Side-chain edits to a minibinder against DNA gyrase subunit A

The target sequence, from DNA gyrase subunit A of Nocardioides sp. 616: MRDRDSEISASAQLQLARDELLVVEAVEAAASNAHGVLDVLLTSSDAESAVEALQEQFGLTQIQAHVVMDMQFRRVTQIERRKFRERCEALIERIRDIEAQTHRS

The starting binder, 75 residues long: MKEEKNRLAEEIKRIVWDEMKGSDTRGEVLAALDEIVEYAKDGRELYFRAISQFLQLVDDEEMYERLLERVRKLI

The predicted pose of the binder on its target:
């Protein structure tokens, strides 16, 4: 209670980490299945249809489908895929650490 | 909605100009933001797509983290 400002800061840190994870998970998943993503794009009539198909076929949110639509091809190389996977793992650990600091589960 | 989105876009671009001074990729990030602003439905979509561009275009870890922190404060 006397650390109300610290608790609010921890809540803000958690929200930021969750926002970043939403993005990084989508990029990592798409890079790991680039053939499937490309198939969706090549068979869609336009960007809006592709966004819908990505949500349905990859279980992405609408925001995540847009993130995938914005990806650069250079991000699907082996080094970049490993970078994204490692960042996902780091963010998951970061969130776990923040949650542990605020209470026991 | 359009005014709130446009104000957010201007604030994000200001942060990019400030944090990415001297970076070879600043122009590319700003160009990506201009395209996103044109097509994004609202500020929420703009925000997530903007931080996605930071993730994909900004290699400097400290620069990337500062961009995320400052942009998050806008919302």
């Amino acid at each position: 209670m006397r650390d109300r400002d610290s608790e609010i800061s921890a809540s803000a840190q958690l929200q930021l980490a969750r926002d970043e994870l939403l993005v990084v998970e989508a990029v990592e998943a798409a890079a790991s299945n680039a053939h499937g993503v490309l198939d969706v794009l090549l068979t869609s009539s336009d960007a809006e249809s592709a966004v819908e198909a990505l949500q349905e076929q990859f279980g992405l949110t609408q925001i995540q489908a847009h993130v995938v639509m914005d990806m650069q091809f250079r991000r699907v190389t082996q080094i970049e895929r490993r970078k994204f996977r490692e960042r996902c793992e780091a963010l998951i650990e970061r969130i776990r650490d923040i949650e542990a600091q605020t209470h026991r589960s | 909605m359009k005014e709130e989105k446009n104000r957010l876009a201007e604030e994000i671009k200001r942060i990019v100009w400030d944090e990415m001074k001297g970076s070879d990729t600043r122009g590319e990030v700003l160009a990506a933001l201009d395209e996103i602003v044109e097509y994004a439905k609202d500020g929420r979509e703009l925000y997530f797509r903007a931080i996605s561009q930071f993730l994909q275009l900004v290699d400097d870890e400290e620069m990337y983290e500062r961009l995320l922190e400052r942009v998050r404060k806008l919302i």

The target site is mostly helical. Its hydrophobic residues, including Val23, Val24, Val27, Ile63, Val67, Met71 and Phe84, lie alongside charged ones such as Asp19, Glu20, Asp70, Arg75 and Arg87. The binder meets it mainly through helices 3 and 4. All structures and binding effects described here are computed predictions, not measurements. Each variant is built on and compared with the reference, the best design so far. Edited residues always belong to the binder, and their contact partners to the target.

The first variant combines F48L, S52G and K73A. In helix 3, Phe48 rests against target Asp19, Leu22 and Ile63, and Ser52 against Val67; Lys73 in helix 4 has no lasting contact. The modelled interface deteriorates. Leu48 trades target Leu22 for Val23 and Gly52 only grazes the surface, so thinner packing may be responsible.

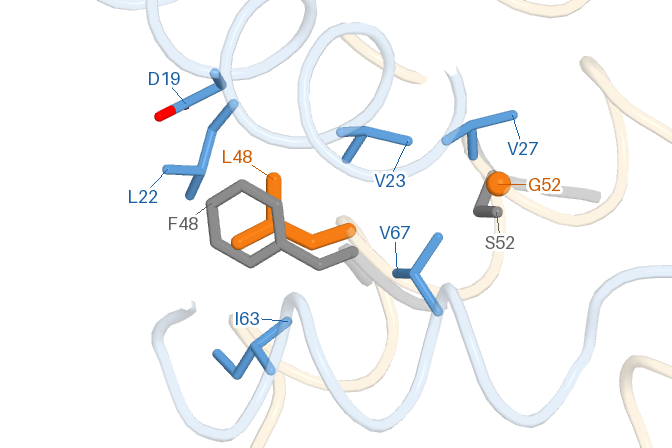
F48L and S52G, with old side chains gray and new orange, near target Asp19, Leu22, Val23, Ile63 and Val67 in blue. The close-ups each come from a single predicted structure, whose polar contacts are dashed; the text follows the consensus of the predictions, so the two can differ.

Next come R44S, I51V and R72H. Arg44 skims target Ile63, Ile51 lies against Asp19 and Val23, and Arg72 in helix 4 hydrogen-bonds to Gln15, touches Leu16 and pairs with Asp19. The modelled interface deteriorates sharply. The binder can no longer be placed reliably, leaving no contacts to explain why.

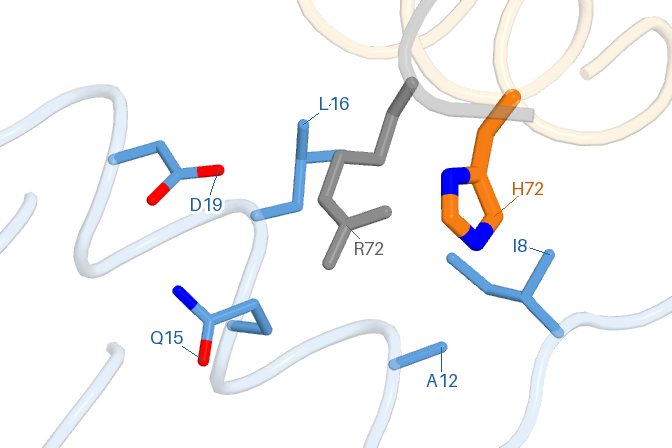
R72H with target Gln15, Leu16 and Asp19.

R44W, Y64K and R72Q replace the same two arginines and Tyr64, which hydrogen-bonds to target Glu20 from helix 4. The modelled interface is essentially unchanged, and the reference stays. Trp44 still only skims Ile63, Lys64 disengages, and Gln72 keeps just Leu16. New packing by binder Leu55 and Gln56 may offset the losses.

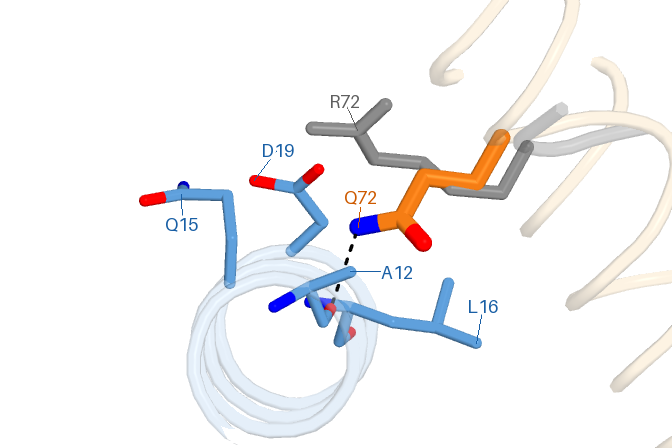
R72Q beside target Gln15, Leu16 and Asp19.

E45V and S52K alter helix 3, where Glu45 contacts target Ile63 and His66, and Ser52 contacts Val67. A large deterioration of the modelled interface follows. Val45 keeps only His66, while Lys52 lies among Val23, Val27 and Val67. Burying a charge among valines is probably costly.

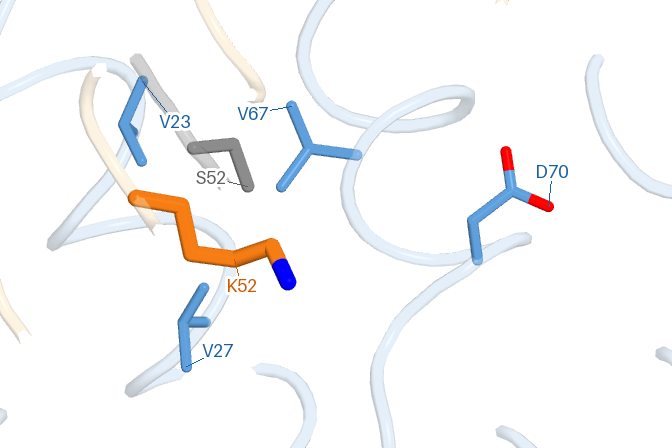
S52K with target Val23, Val27, Val67 and Asp70.

R44F and R72L remove the arginines beside target Ile63 and Asp19, respectively. The modelled interface deteriorates. Phe44 settles against Ile63 and Leu72 against Ala12, Gln15 and Leu16, but this added packing apparently does not make up for what the arginines provide.

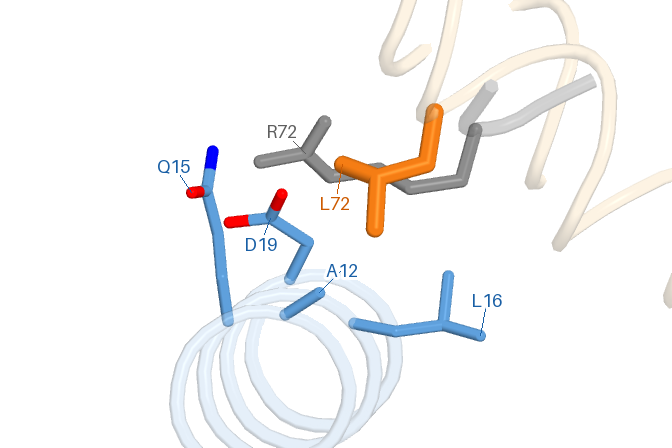
R72L near target Ala12, Gln15, Leu16 and Asp19.

Y47F deletes the hydroxyl that bonds to target Asp19, and F48L again replaces the ring beside Leu22. Here the modelled interface deteriorates. Both new residues touch Asp19, but the hydrogen bond is gone and binder Ile51 loses its packing. Either loss could contribute.

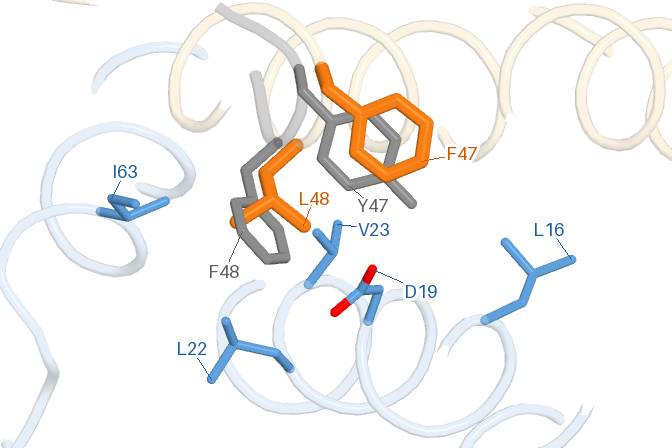
Y47F and F48L with target Asp19, Leu22, Val23 and Ile63.

Another variant carries E28L, E45Y and L57Q. Glu28 in helix 2 hydrogen-bonds to target Gln72, Glu45 meets Ile63 and His66, and Leu57 brushes target Gln72 and Arg75. The modelled interface deteriorates markedly. Tyr45 and Gln57 bond to target Gln62 and Gln72, respectively, while Leu28 loses contact. These mixed changes do not explain so large a decline.

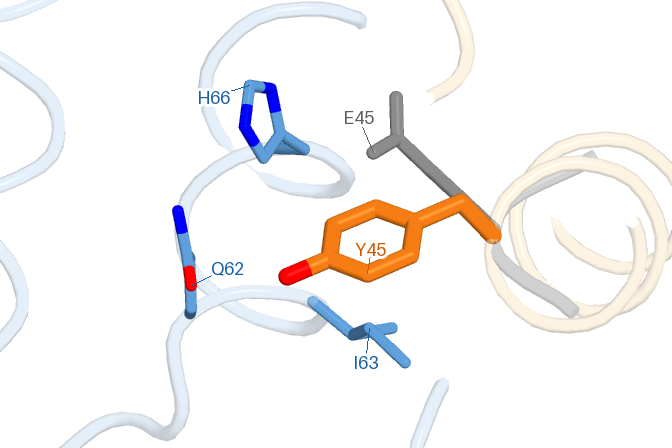
E45Y beside target Gln62, Ile63 and His66.

F48L is now paired with R72Q, changing two residues that both contact target Asp19. The modelled interface improves, and this variant becomes the reference. Leu48 reaches Val23, Gln72 hydrogen-bonds to the Leu16 backbone, and binder Arg44 takes over the salt bridge to Asp19. Both edits appear earlier without a gain, so context seems to matter: Arg44 may serve Asp19 better once binder Arg72 no longer competes for it.

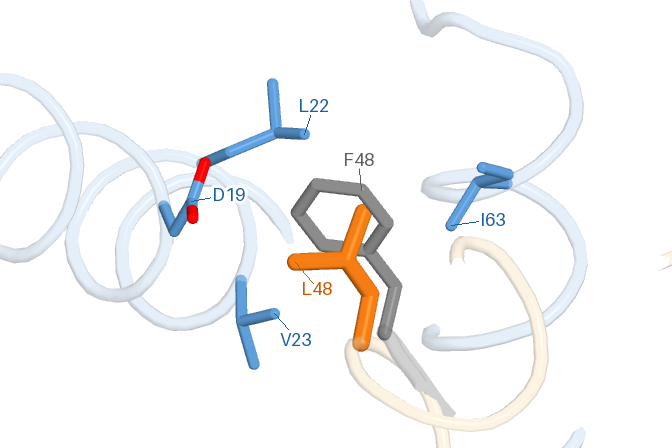
F48L with target Asp19, Leu22, Val23 and Ile63.

Q56M, E65D and K73A follow. Gln56, late in helix 3, touches target Met71 and bonds through its backbone to Arg75; Glu65 pairs with Arg87, and Lys73 has no partner. The modelled interface improves, and all three edits are carried forward. Met56 adds packing against Val27, Arg75 and Phe84, while Asp65 keeps the salt bridge. A flexible nonpolar chain filling this patch is the likeliest cause, though it is not tested alone.

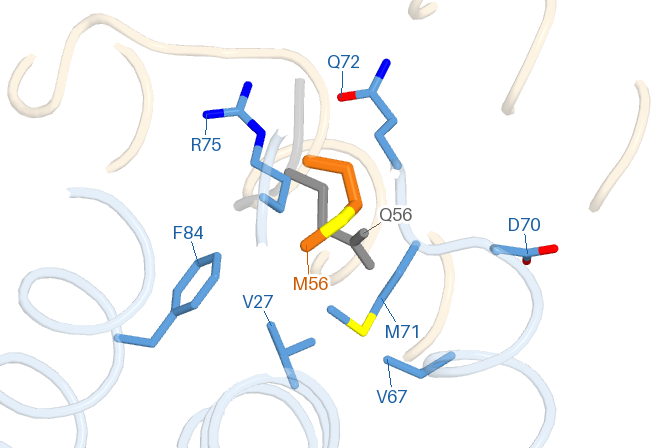
Q56M among target Val27, Met71, Arg75 and Phe84.

E45L, R49G and D59E change three charged residues. Glu45 touches target Ile63, Arg49 lies against His66 and pairs with Asp70, and loop residue Asp59 pairs with Arg74 and Arg75. The modelled interface deteriorates severely. Leu45 adds His66, but Gly49 and Glu59 make no stable contact. The lost salt bridges probably matter, and keeping the charge at 59 does not preserve them here.

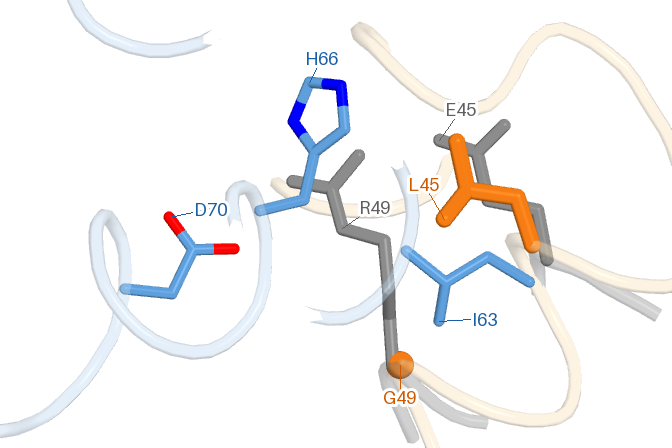
E45L and R49G near target Ile63, His66 and Asp70.

Y47R, L55I and D59Y affect the hydrogen bond to target Asp19, the leucine packed against Val24, Val27 and Phe84, and the loop's salt bridges. The modelled interface deteriorates. Arg47 pairs with Asp19 and Ile55 remains well packed, but Tyr59 only brushes Arg74 and Arg75, again suggesting that the aspartate is useful.

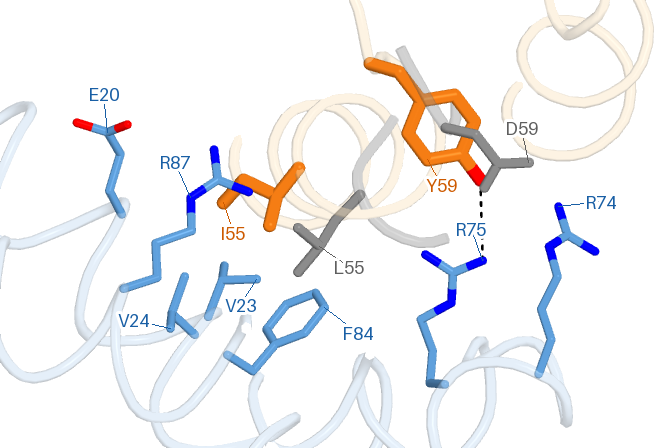
L55I and D59Y with target Val24, Arg74, Arg75, Phe84 and Arg87.

Y39R, S52G and L57Y come together. Tyr39 in helix 2 has no regular partner, Ser52 touches target Val67, and Leu57 skims target Gln72 and Arg75. The modelled interface improves, making this the reference. The new residues make little or no contact, while binder Met56 gains target Gln72 and loses Phe84. The contacts offer no clear explanation, and the first variant shows that S52G does not guarantee a gain.

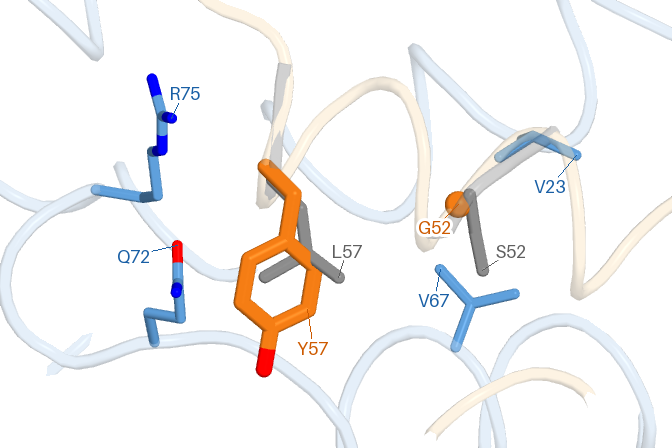
S52G and L57Y near target Val23, Val67, Gln72 and Arg75.

L68Y and Q72Y put rings on helix 4, where Leu68 contacts target Glu20 and Gln72 bonds to the Leu16 backbone. The modelled interface deteriorates. Tyr68 bonds to the backbone of Leu16 and Glu20, and Tyr72 to that of Ala12; the added bulk may cost more than these bonds return.

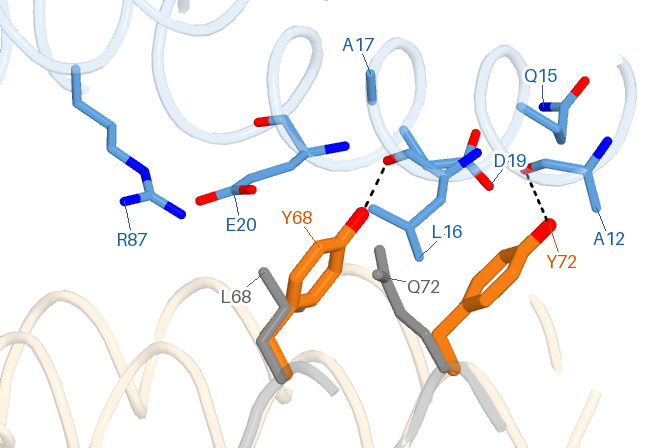
L68Y and Q72Y beside target Ala12, Leu16 and Glu20.

L55E and Y64F replace the leucine against target Val24 and Phe84 and the tyrosine that bonds to Glu20 and touches Arg87. The result is a deterioration of the modelled interface. Glu55 pairs with Arg87 but abandons the hydrophobic patch, and Phe64 loses Glu20. The new salt bridge appears a poor exchange.

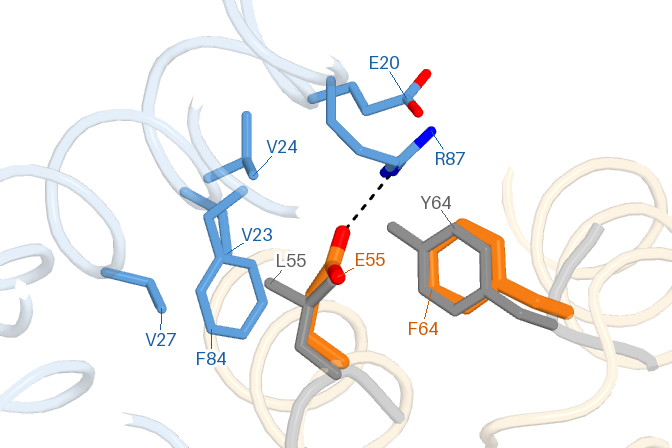
L55E and Y64F with target Glu20, Val24, Phe84 and Arg87.

Y64F, removing the hydroxyl bonded to target Glu20, returns with L48W, where leucine contacts Asp19, Val23 and Ile63. The modelled interface deteriorates, although Trp48 adds Leu22. Both Y64F variants lose the Glu20 hydrogen bond and binder Asp65's salt bridge to Arg87, a plausible shared cause.

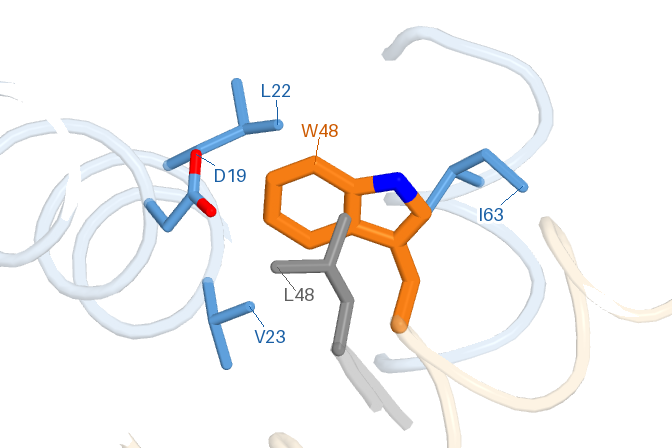
L48W among target Asp19, Leu22, Val23 and Ile63.

K41R and Q53R change a loop lysine with no persistent contact and a helix 3 glutamine that grazes target Asp70. The modelled interface holds about level, and neither edit is kept. Arg41 bonds to Gln62 and Arg53 pairs with Asp70, perhaps merely repaying the cost of displacing water.

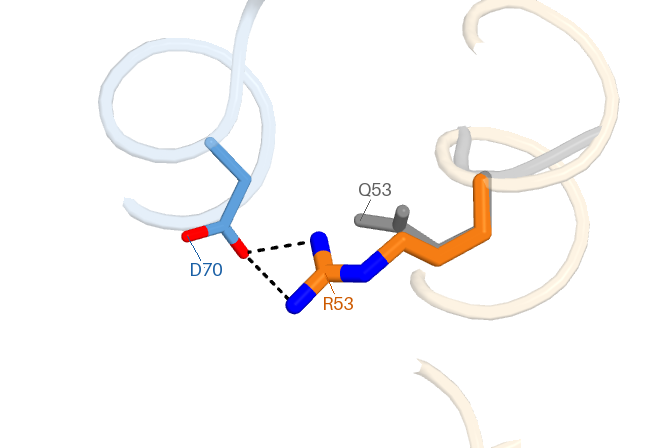
Q53R beside target Asp70.

K41E, G52A and Y64S alter that lysine, the glycine skimming target Val23 and Val67, and the tyrosine against Glu20 and Arg87. The modelled interface deteriorates greatly. Ala52 presses on both valines, Glu41 and Ser64 lack partners, and binder Leu55 loses Val24. Crowding at 52 or loss of the ring may contribute, although the earlier Y64K variant tolerates the latter.

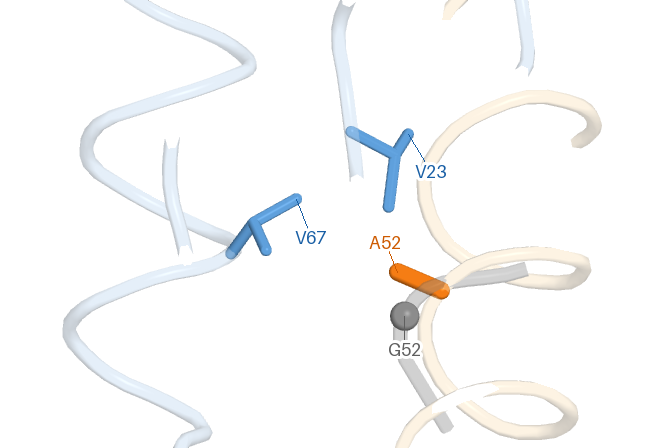
G52A with target Val23 and Val67.

The best design carries Y39R, F48L, S52G, Q56M, L57Y, E65D, R72Q and K73A. Its modelled interface is confidently predicted and greatly improved over the start.

Its sequence: MKEEKNRLAEEIKRIVWDEMKGSDTRGEVLAALDEIVERAKDGRELYLRAIGQFLMYVDDEEMYDRLLERVQALI

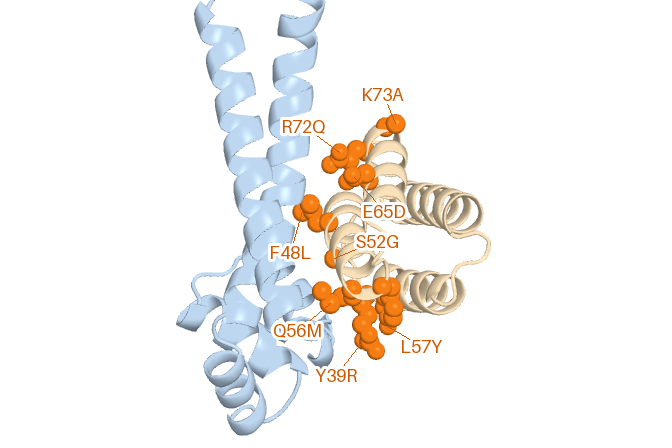
The final complex, with the target pale blue, the binder pale orange and side chains that differ from the start as orange spheres.

Against this target, the predictions favor a nonpolar face on binder helix 3: Leu48 against target Val23 and Ile63, Ile51 against Val23, Leu55 against Val24 and Phe84, and Met56 against Val27 and Met71, with glycine or serine at 52. Leu48 is favored only alongside binder Gln72, which bonds to the target's Leu16 backbone.

Around that face they favor matched polar partners: binder Arg44 and Tyr47 for target Asp19, Arg49 for Asp70, Asp59 for Arg74 and Arg75, Tyr64 for Glu20, and an acid at 65 for Arg87. They disfavor charges at binder positions 52 and 55, tyrosines at 68 and 72, and trading polar contacts for extra packing. Every variant replacing binder Glu45 also fares far worse. Because all edits are tested in groups, these preferences for individual positions remain inferences.